The starting design was a three-helix minibinder of 70 residues, set against a YwqK family antitoxin from a toxin-antitoxin system of Aureivirga. Its first helix lay across the target's strands and neighbouring loops, with the second helix supporting it along one edge. All structures and effects on binding described here are presumably sensible estimates from structure prediction, and none was measured.

Target sequence: MKKVLFTISVLIGLGLSAQTKEPTYEKNEDLVKVTYYHDNGEVREQGFFKDKRLHGTWVKYNSNGEKVTLGNYYNGKKVGKWLFWQDDVLKEVNYDNNQVASVSKWKEASKVAYK

Starting binder sequence: SRRRVRYFLFIYYYIEQGQQADGEAKKMYLKEAENLVEQFEKKIDEGKIKSDEEVQKIIKKFKELIKKAQ

The two are predicted to dock like this:
């Protein structure tokens, strides 16, 4: 299996400060793993493509390296449980073929009343 | 409580994915779960996250689940 890793930083960074790291790609069998980076060089988003469609687990990170989104795609569509974390609120969304099936919200324990 | 809940839910997510997956995908999910447990323990050791007896029981349970899913 060939790696589909091609650094474009040389091409894009010519004459301009390379202020962002280019995405990296790693091919493994029928999956292509992609990594996107924040301007500070830390990982911003990582996931897989299968047959040029979003597939498998996708994760987003804030600029401090903390995971803030986690979920799965199948054939380009969101499926199953997704976790979103923003402003100390964790949201759990269950998808059925890109459609929201349910939503649960979590706050830090000290600020959330159980219902 | 803030970052602890996030750690618990994200770790458990990867464990569940690893339990359902096979082959390379299973390895990837379980490795991610292990990485998050290590990060969580490191934050506790650094005093950035409060730990008590329940947190330690949960960490132990996560490690057991990861091992069992291998």
């Amino acid at each position: 299996m060939k790696k589909v890793l091609f650094t474009i930083s040389v091409l894009i960074g010519l004459g301009l400060s390379a202020q962002t790291k280019e995405p990296t790609y790693e091919k493994n069998e029928d999956l292509v793993k992609v990594t996107y980076y924040h301007d500070n060089g830390e990982v911003r988003e990582q996931g897989f493509f299968k047959d040029k469609r979003l597939h498998g687990t996708w994760v987003k990170y804030n600029s401090n390296g903390e995971k803030v989104t986690l979920g799965n795609y199948y054939n380009g569509k969101k499926v199953g449980k997704w976790l979103f974390w923003q402003d100390d609120v964790l949201k759990e969304v269950n998808y059925d073929n890109n459609q929201v099936a349910s939503v649960s919200k979590w706050k830090e324990a000290s600020k959330v009343a159980y219902k | 409580s803030r970052r602890r809940v996030r750690y618990f839910l994200f770790i458990y997510y990867y464990i569940e994915q690893g339990q359902q997956a096979d082959g390379e995908a299973k390895k990837m999910y379980l490795k991610e779960a292990e990485n998050l447990v290590e990060q969580f323990e490191k934050k506790i050791d650094e005093g950035k996250i409060k730990s008590d007896e329940e947190v330690q029981k949960i960490i132990k349970k996560f490690k057991e689940l990861i091992k069992k899913a291998q």

On the binder's first helix, Leu9, Phe10, Tyr13 and Tyr14 covered a largely hydrophobic patch that included the target's Val68, Leu70, Leu83 and Leu90. Around it, binder Glu16 and Glu32 formed salt bridges with target Lys81 and Lys67. Binder Arg6, Gln17 and Tyr29 made hydrogen bonds to the target's Lys67 backbone, Asn72 and Thr57, respectively. Each trial mutated the best binder so far, called the working design, and was compared with it.

The first trial changed tyrosine 12 to arginine and lysine 61 to histidine, and predicted affinity rose. Neither original residue had held a steady contact. Arg12 formed a salt bridge with target Glu92 and lay against Val112, hydrogen bonding to its backbone, while His61 on the third helix met target Tyr114. These gains apparently outweighed placing a positive charge near target Lys81, although the credit cannot be divided. Both mutations were kept.

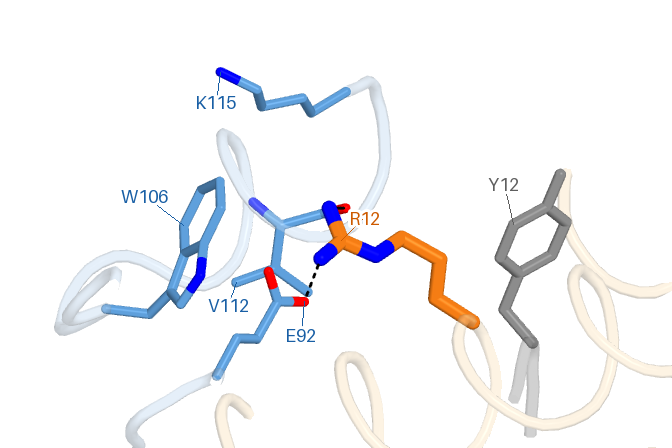
Tyrosine 12 to arginine beside target Glu92, Trp106, Val112 and Lys115, with the old side chain gray, the new one orange and the target's residues blue. Throughout, dashed lines are the polar contacts of just the one model drawn; the text follows the consensus of the predictions, so the two can differ.

Changing tyrosine 13 to tryptophan made the modelled interaction much stronger. The tyrosine had rested on the target's Leu70, Lys81 and Leu83 and hydrogen bonded to Asn72. Tryptophan gave up that bond, but kept one to the Lys81 backbone and spread over Thr57, Gly71 and Asn72 as well. A glycine leaves open space on a strand's surface, which the broad indole ring probably covered better. Trp13 joined the working design.

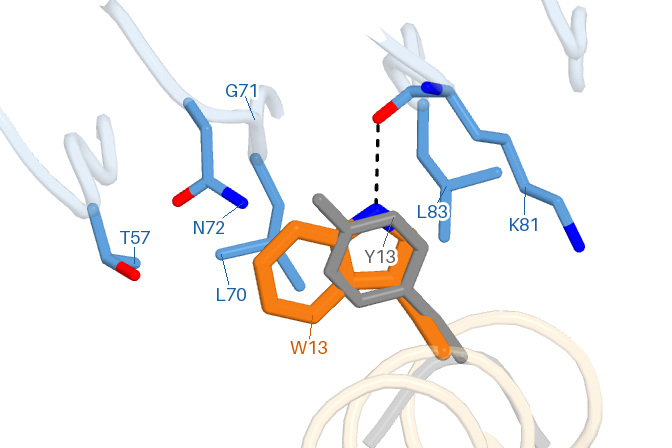
Tyrosine 13 to tryptophan among target Thr57, Leu70, Gly71, Asn72, Lys81 and Leu83.

The next trial returned tryptophan 13 to tyrosine and histidine 61 to lysine, and it scored far below the working design. Tyr13 recovered its hydrogen bond to target Asn72 but left Thr57 and Gly71 uncovered. Lys61 only grazed target Tyr114 and lacked the histidine's bond to the Ala113 backbone. The previous trial suggests that losing tryptophan explained much of the drop. Neither reversal was kept.

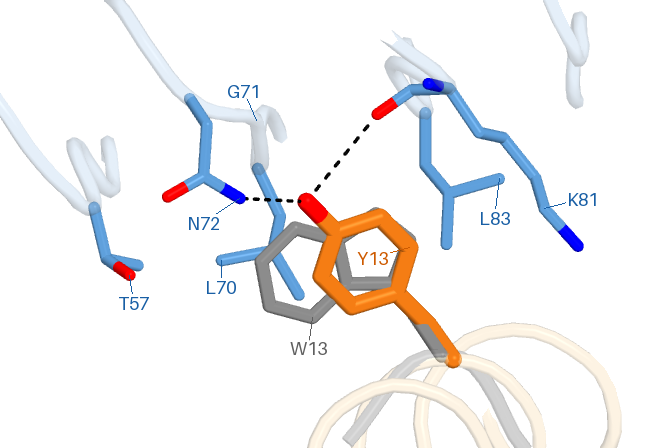
Tryptophan 13 to tyrosine, with target Thr57, Leu70, Gly71, Asn72, Lys81 and Leu83.

With tyrosine 14 changed to leucine and tyrosine 29 to asparagine, the design ranked far lower and was dropped. Tyr14 had leaned on target Lys67 and Leu70, and Tyr29 had hydrogen bonded to Thr57. The mutant could not be placed reliably on the target, so there were no new contacts to interpret.

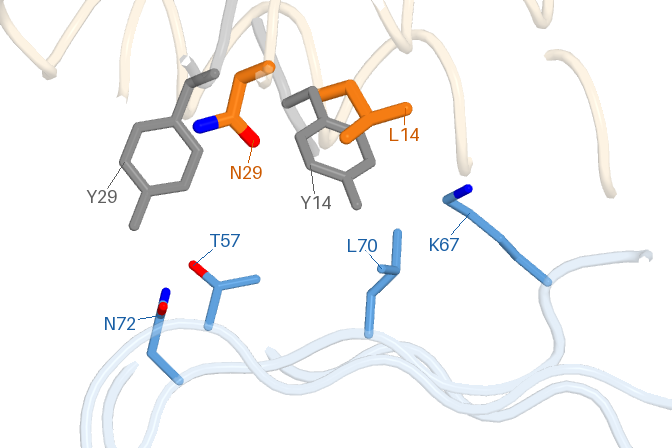
Tyrosine 14 to leucine and tyrosine 29 to asparagine, near target Thr57, Lys67, Leu70 and Asn72.

Arginine 12 to methionine, glutamate 16 to isoleucine and isoleucine 58 to valine together sent predicted affinity sharply down. The first two removed the salt bridges to target Glu92 and Lys81, which nonpolar side chains cannot form. On the third helix, the shorter Val58 no longer reached the target's Ser110, Ala113 and Tyr114. Any of these losses could have mattered, and all three mutations were discarded.

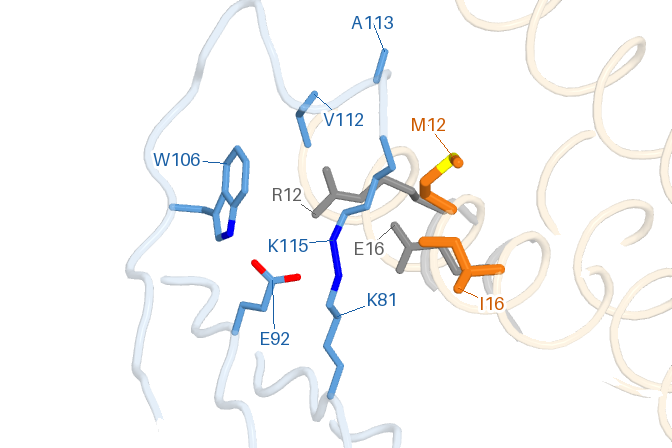
Arginine 12 to methionine and glutamate 16 to isoleucine, with target Lys81, Glu92, Trp106, Val112, Ala113 and Lys115.

A trial of glutamine 17 to isoleucine with glutamate 54 to aspartate weakened the modelled interaction. Isoleucine could not reproduce the glutamine's hydrogen bond to target Asn72. Aspartate, one carbon shorter than glutamate, lost the bond to target Ser110 and merely brushed Tyr114. The two effects were not separated, and the working design stayed as before.

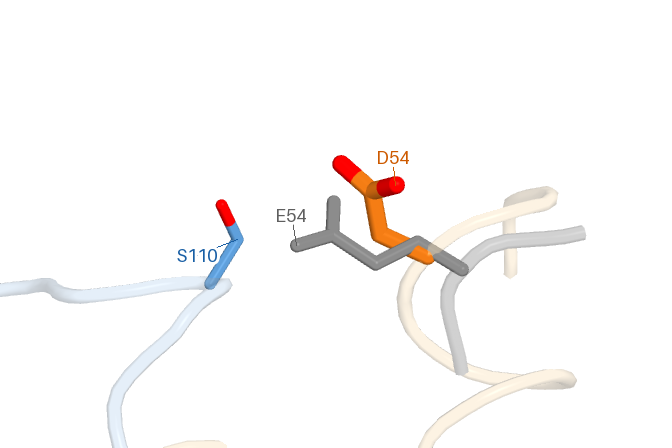
Glutamate 54 to aspartate beside target Ser110.

Replacing arginine 2 with lysine left predicted affinity about level. At the start of the first helix, arginine had touched target Asp88 and hydrogen bonded to its backbone, while sitting near the like charge of Lys107. Lysine lost the bond but lay against Trp85 and Asp88, apparently an even trade. Arg2 was retained.

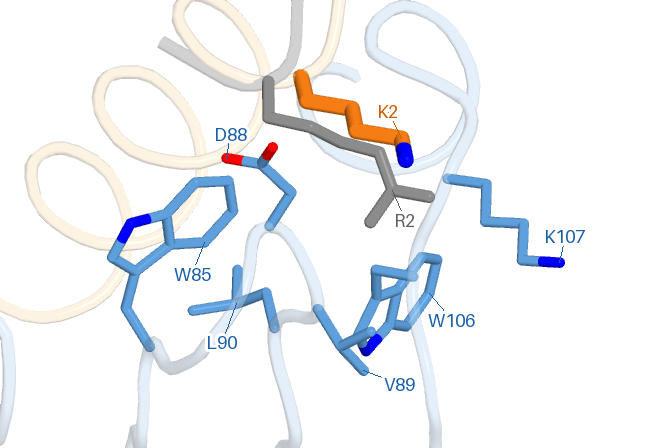
Arginine 2 to lysine, with target Trp85, Asp88, Val89, Leu90, Trp106 and Lys107.

Leucine 9 to methionine came next and was expected to help binding. Leucine had contacted the target's Leu90, Trp106 and Val112, and methionine held these while extending to Leu83 and Glu92. Its longer, unbranched side chain probably followed this hydrophobic surface more closely. Met9 was carried forward.

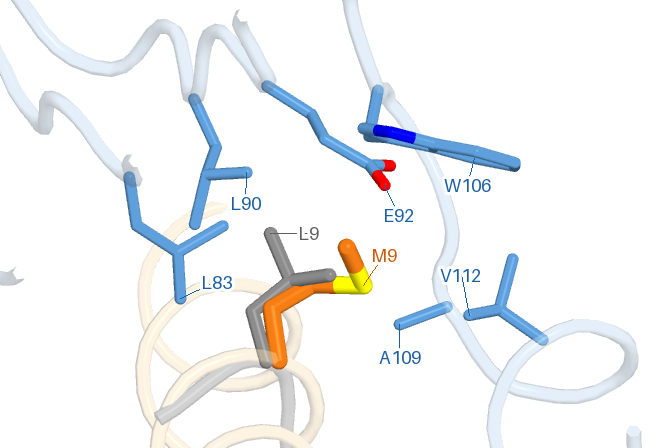
Leucine 9 to methionine among target Leu83, Leu90, Glu92, Trp106, Ala109 and Val112.

Combining phenylalanine 10 to leucine, tyrosine 14 to tryptophan and leucine 36 to isoleucine made the modelled interaction much weaker. Leu10 stayed against target Lys67 and met Trp85, but abandoned Val68, Leu70, Leu83 and Leu90. Trp14 exchanged target Lys67 for Thr57, while Ile36 and the unchanged binder Glu32 also lost Lys67. Both the hydrophobic centre and the grip around that lysine had loosened, and the set was rejected.

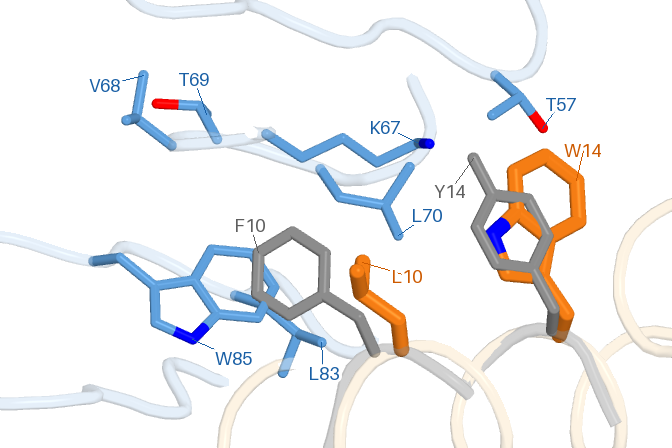
Phenylalanine 10 to leucine and tyrosine 14 to tryptophan, with target Thr57, Lys67, Val68, Thr69, Leu70, Leu83 and Trp85.

A design carrying arginine 3 to glutamine, phenylalanine 8 to leucine and glutamine 17 to serine scored above the working design. Position 3 remained at the fringe, lightly touching target Trp85 and now Glu66. Leu8 kept the phenylalanine's contact with target Ala109 and added Val112, whereas Ser17 gave up the hydrogen bond to Asn72. The contacts do not clearly explain the gain, though they show that this bond was dispensable here. All three mutations were adopted.

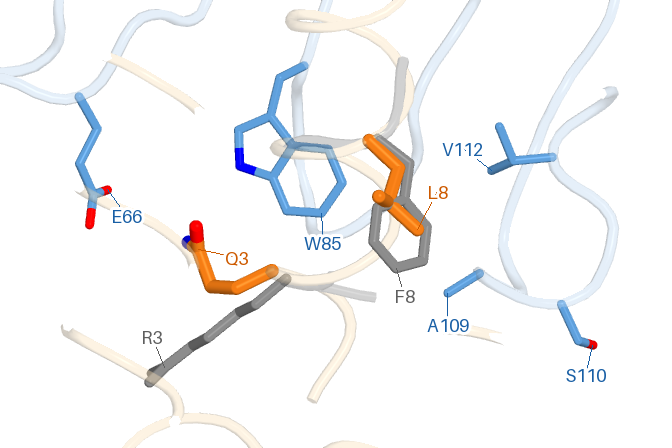
Phenylalanine 8 to leucine and arginine 3 to glutamine, near target Glu66, Trp85, Ala109, Ser110 and Val112.

When phenylalanine 10 alone was changed to isoleucine, predicted affinity fell steeply. The ring had spanned the target from Lys67 to Leu70 and reached Leu83 and Leu90. Isoleucine touched only Lys67, Leu70 and Trp85, and neighbouring binder Met9 lost Leu83 too. A short, branched side chain seemingly could not fill the space of a flat ring, so Phe10 stayed.

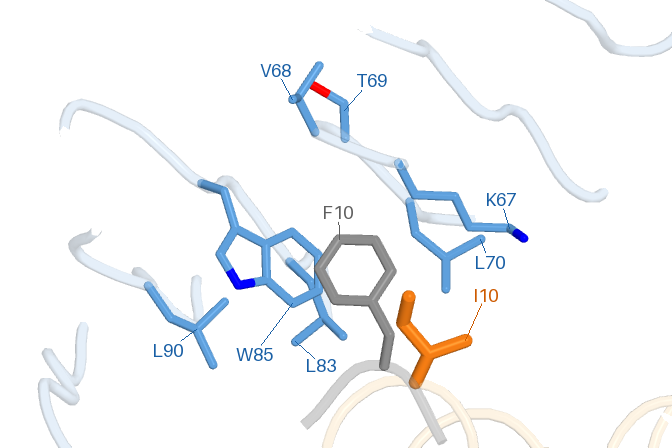
Phenylalanine 10 to isoleucine, with target Lys67, Val68, Thr69, Leu70, Leu83, Trp85 and Leu90.

Phenylalanine 10 to tryptophan also ranked far lower and was not kept. Tryptophan preserved the ring's contacts except for target Leu90, and binder Arg6 even gained a salt bridge to target Glu66. Such modest changes hardly account for so large a drop. Read alongside isoleucine, the result suggests a site sensitive to size and shape in both directions.

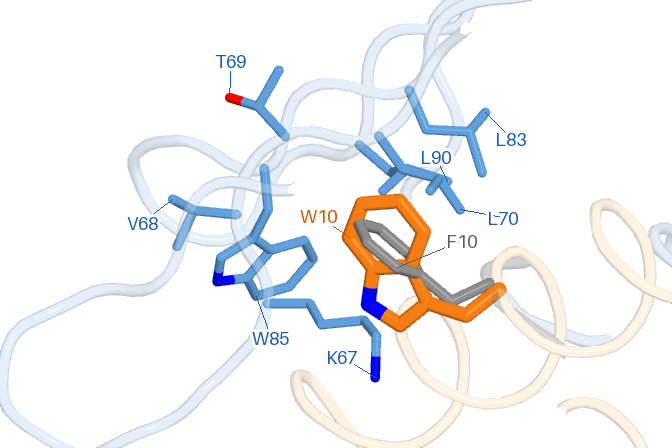
Phenylalanine 10 to tryptophan, with target Lys67, Val68, Thr69, Leu70, Leu83, Trp85 and Leu90.

Phenylalanine 10 to isoleucine was then combined with glutamate 54 to leucine and valine 55 to isoleucine, and the set was expected to hurt binding badly. Ile10 reached only target Lys67 and Trp85. On the third helix, Leu54 traded target Ser110 for Tyr114, which Ile55 just skimmed. Since Ile10 had caused a large drop by itself, it was the likely culprit again. None of the three was retained.

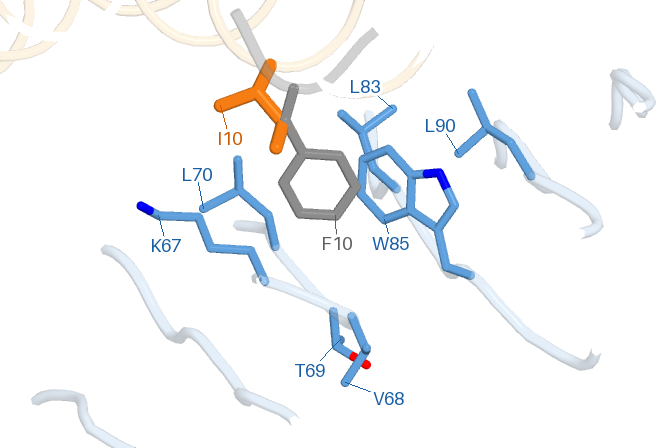
Phenylalanine 10 to isoleucine in this combination, among target Lys67, Val68, Thr69, Leu70, Leu83, Trp85 and Leu90.

Changing valine 5 to tyrosine and tyrosine 29 to isoleucine put the design far below the working design, which was left unchanged. Tyr5 added target Leu90 and Val112 to the valine's contacts with Trp85, Trp106, Glu108 and Ala109. However, binder Leu8 lost target Ala109, and Met9 lost Leu83 and Trp106, so the bulky ring may have displaced its neighbours. Ile29 also had no hydroxyl to offer target Thr57.

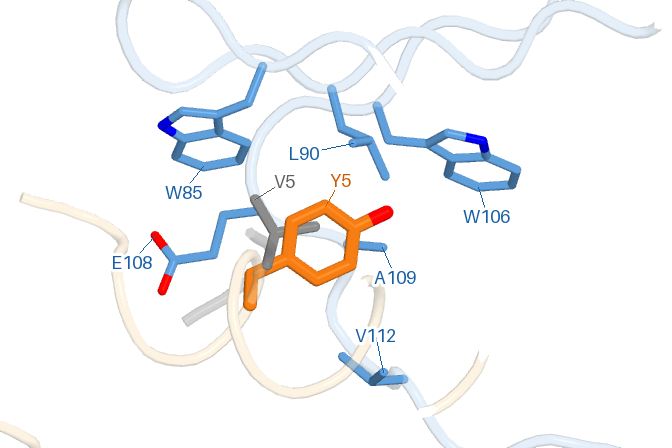
Valine 5 to tyrosine among target Trp85, Leu90, Trp106, Glu108, Ala109 and Val112.

Arginine 2 to histidine made no real difference to the ranking. Histidine kept the contacts with target Trp85 and Asp88, lost Lys107 and hydrogen bonded to the Asp88 backbone. As with lysine, this end of the helix appeared tolerant, and Arg2 remained.

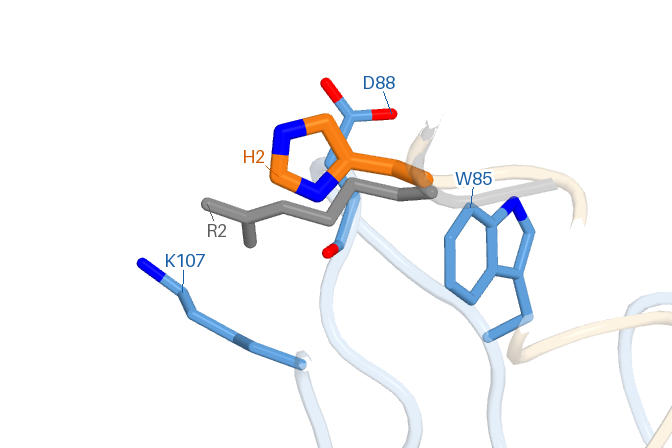
Arginine 2 to histidine beside target Trp85, Asp88 and Lys107.

With glutamate 16 to aspartate and leucine 65 to isoleucine, the modelled interaction held steady. The shorter acid still formed the salt bridge to target Lys81, whose flexible side chain could presumably adjust. Ile65 lost only a glancing contact with target Lys115. Neither mutation was taken up.

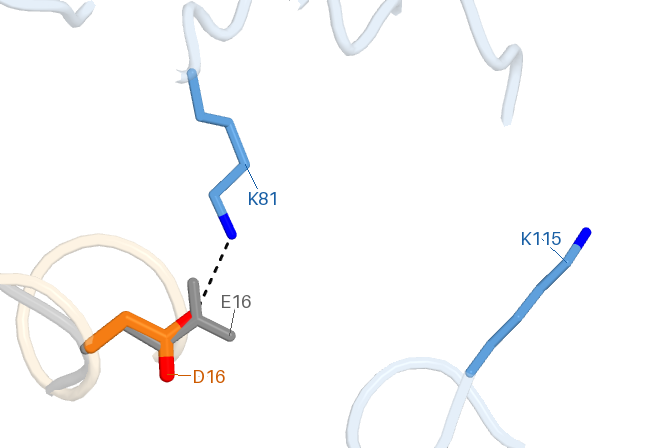
Glutamate 16 to aspartate, with target Lys81 and Lys115.

Methionine 9 to valine, paired with tyrosine 29 to asparagine, lowered predicted affinity and was set aside. The binder shifted on the target, and Val9 lost Leu83 and Trp106 while meeting Trp85 and Ala113. Asn29 still hydrogen bonded to target Thr57 but lacked the ring's packing. The loss at position 9 fits the earlier preference for a long side chain, although either mutation could have contributed.

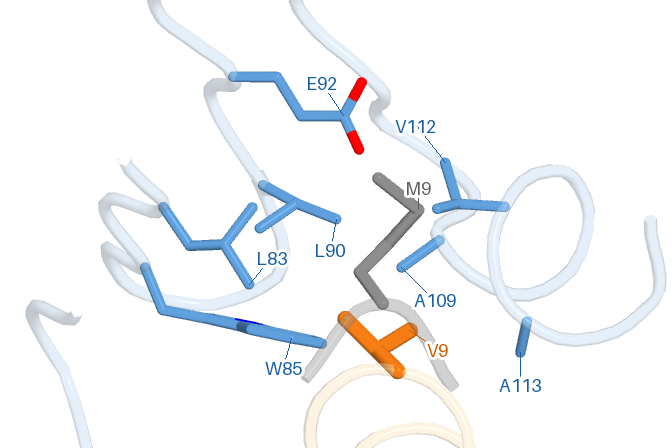
Methionine 9 to valine among target Leu83, Trp85, Leu90, Glu92, Ala109, Val112 and Ala113.

Lysine 57 to glutamine ranked about even with the working design. This third-helix lysine had only brushed target Tyr114, and glutamine made no lasting contact, so little was at stake. Lys57 stayed.

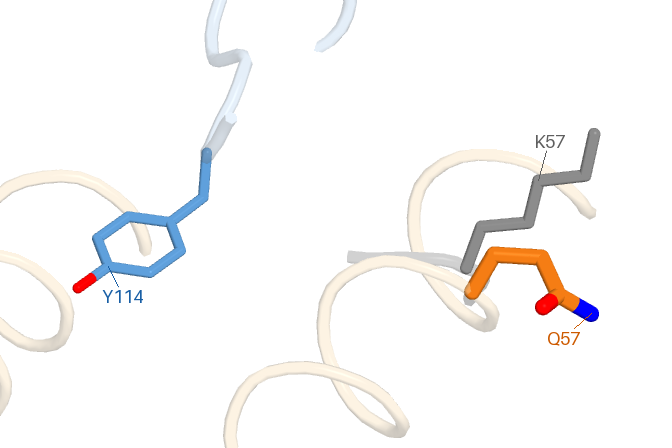
Lysine 57 to glutamine near target Tyr114.

The best design overall was therefore the working design, carrying Gln3, Leu8, Met9, Arg12, Trp13, Ser17 and His61. It ranked far above the start, and its interface was predicted with confidence.

Final binder sequence: SRQRVRYLMFIRWYIESGQQADGEAKKMYLKEAENLVEQFEKKIDEGKIKSDEEVQKIIKHFKELIKKAQ

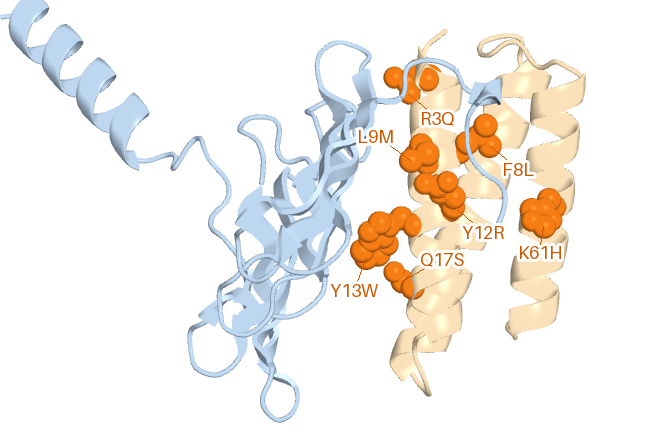
The whole final complex, with the target pale blue, the binder pale orange and the side chains that differ from the start as orange spheres.

For this target, the predictions favor a helix that lays closely fitted hydrophobic side chains across the strands. The clearest preferences are methionine at binder position 9, reaching target Leu83, Leu90 and Trp106; phenylalanine at 10, over Val68 and Leu70; and tryptophan at 13, above Gly71. Around that core, evidence from combined mutations supports the binder's Arg12 facing target Glu92, an acid at 16 facing Lys81, Tyr14 and Glu32 against Lys67, and Tyr29 at Thr57. A compact residue at 5 and third-helix contacts with target Ser110 and Tyr114 also seem worth preserving, while binder positions 2 and 57 allow some freedom. The predictions argue against isoleucine or tryptophan at 10 and, less directly, against shortening 9, crowding 5, or replacing the charged and hydrogen-bonding residues at the rim with nonpolar ones.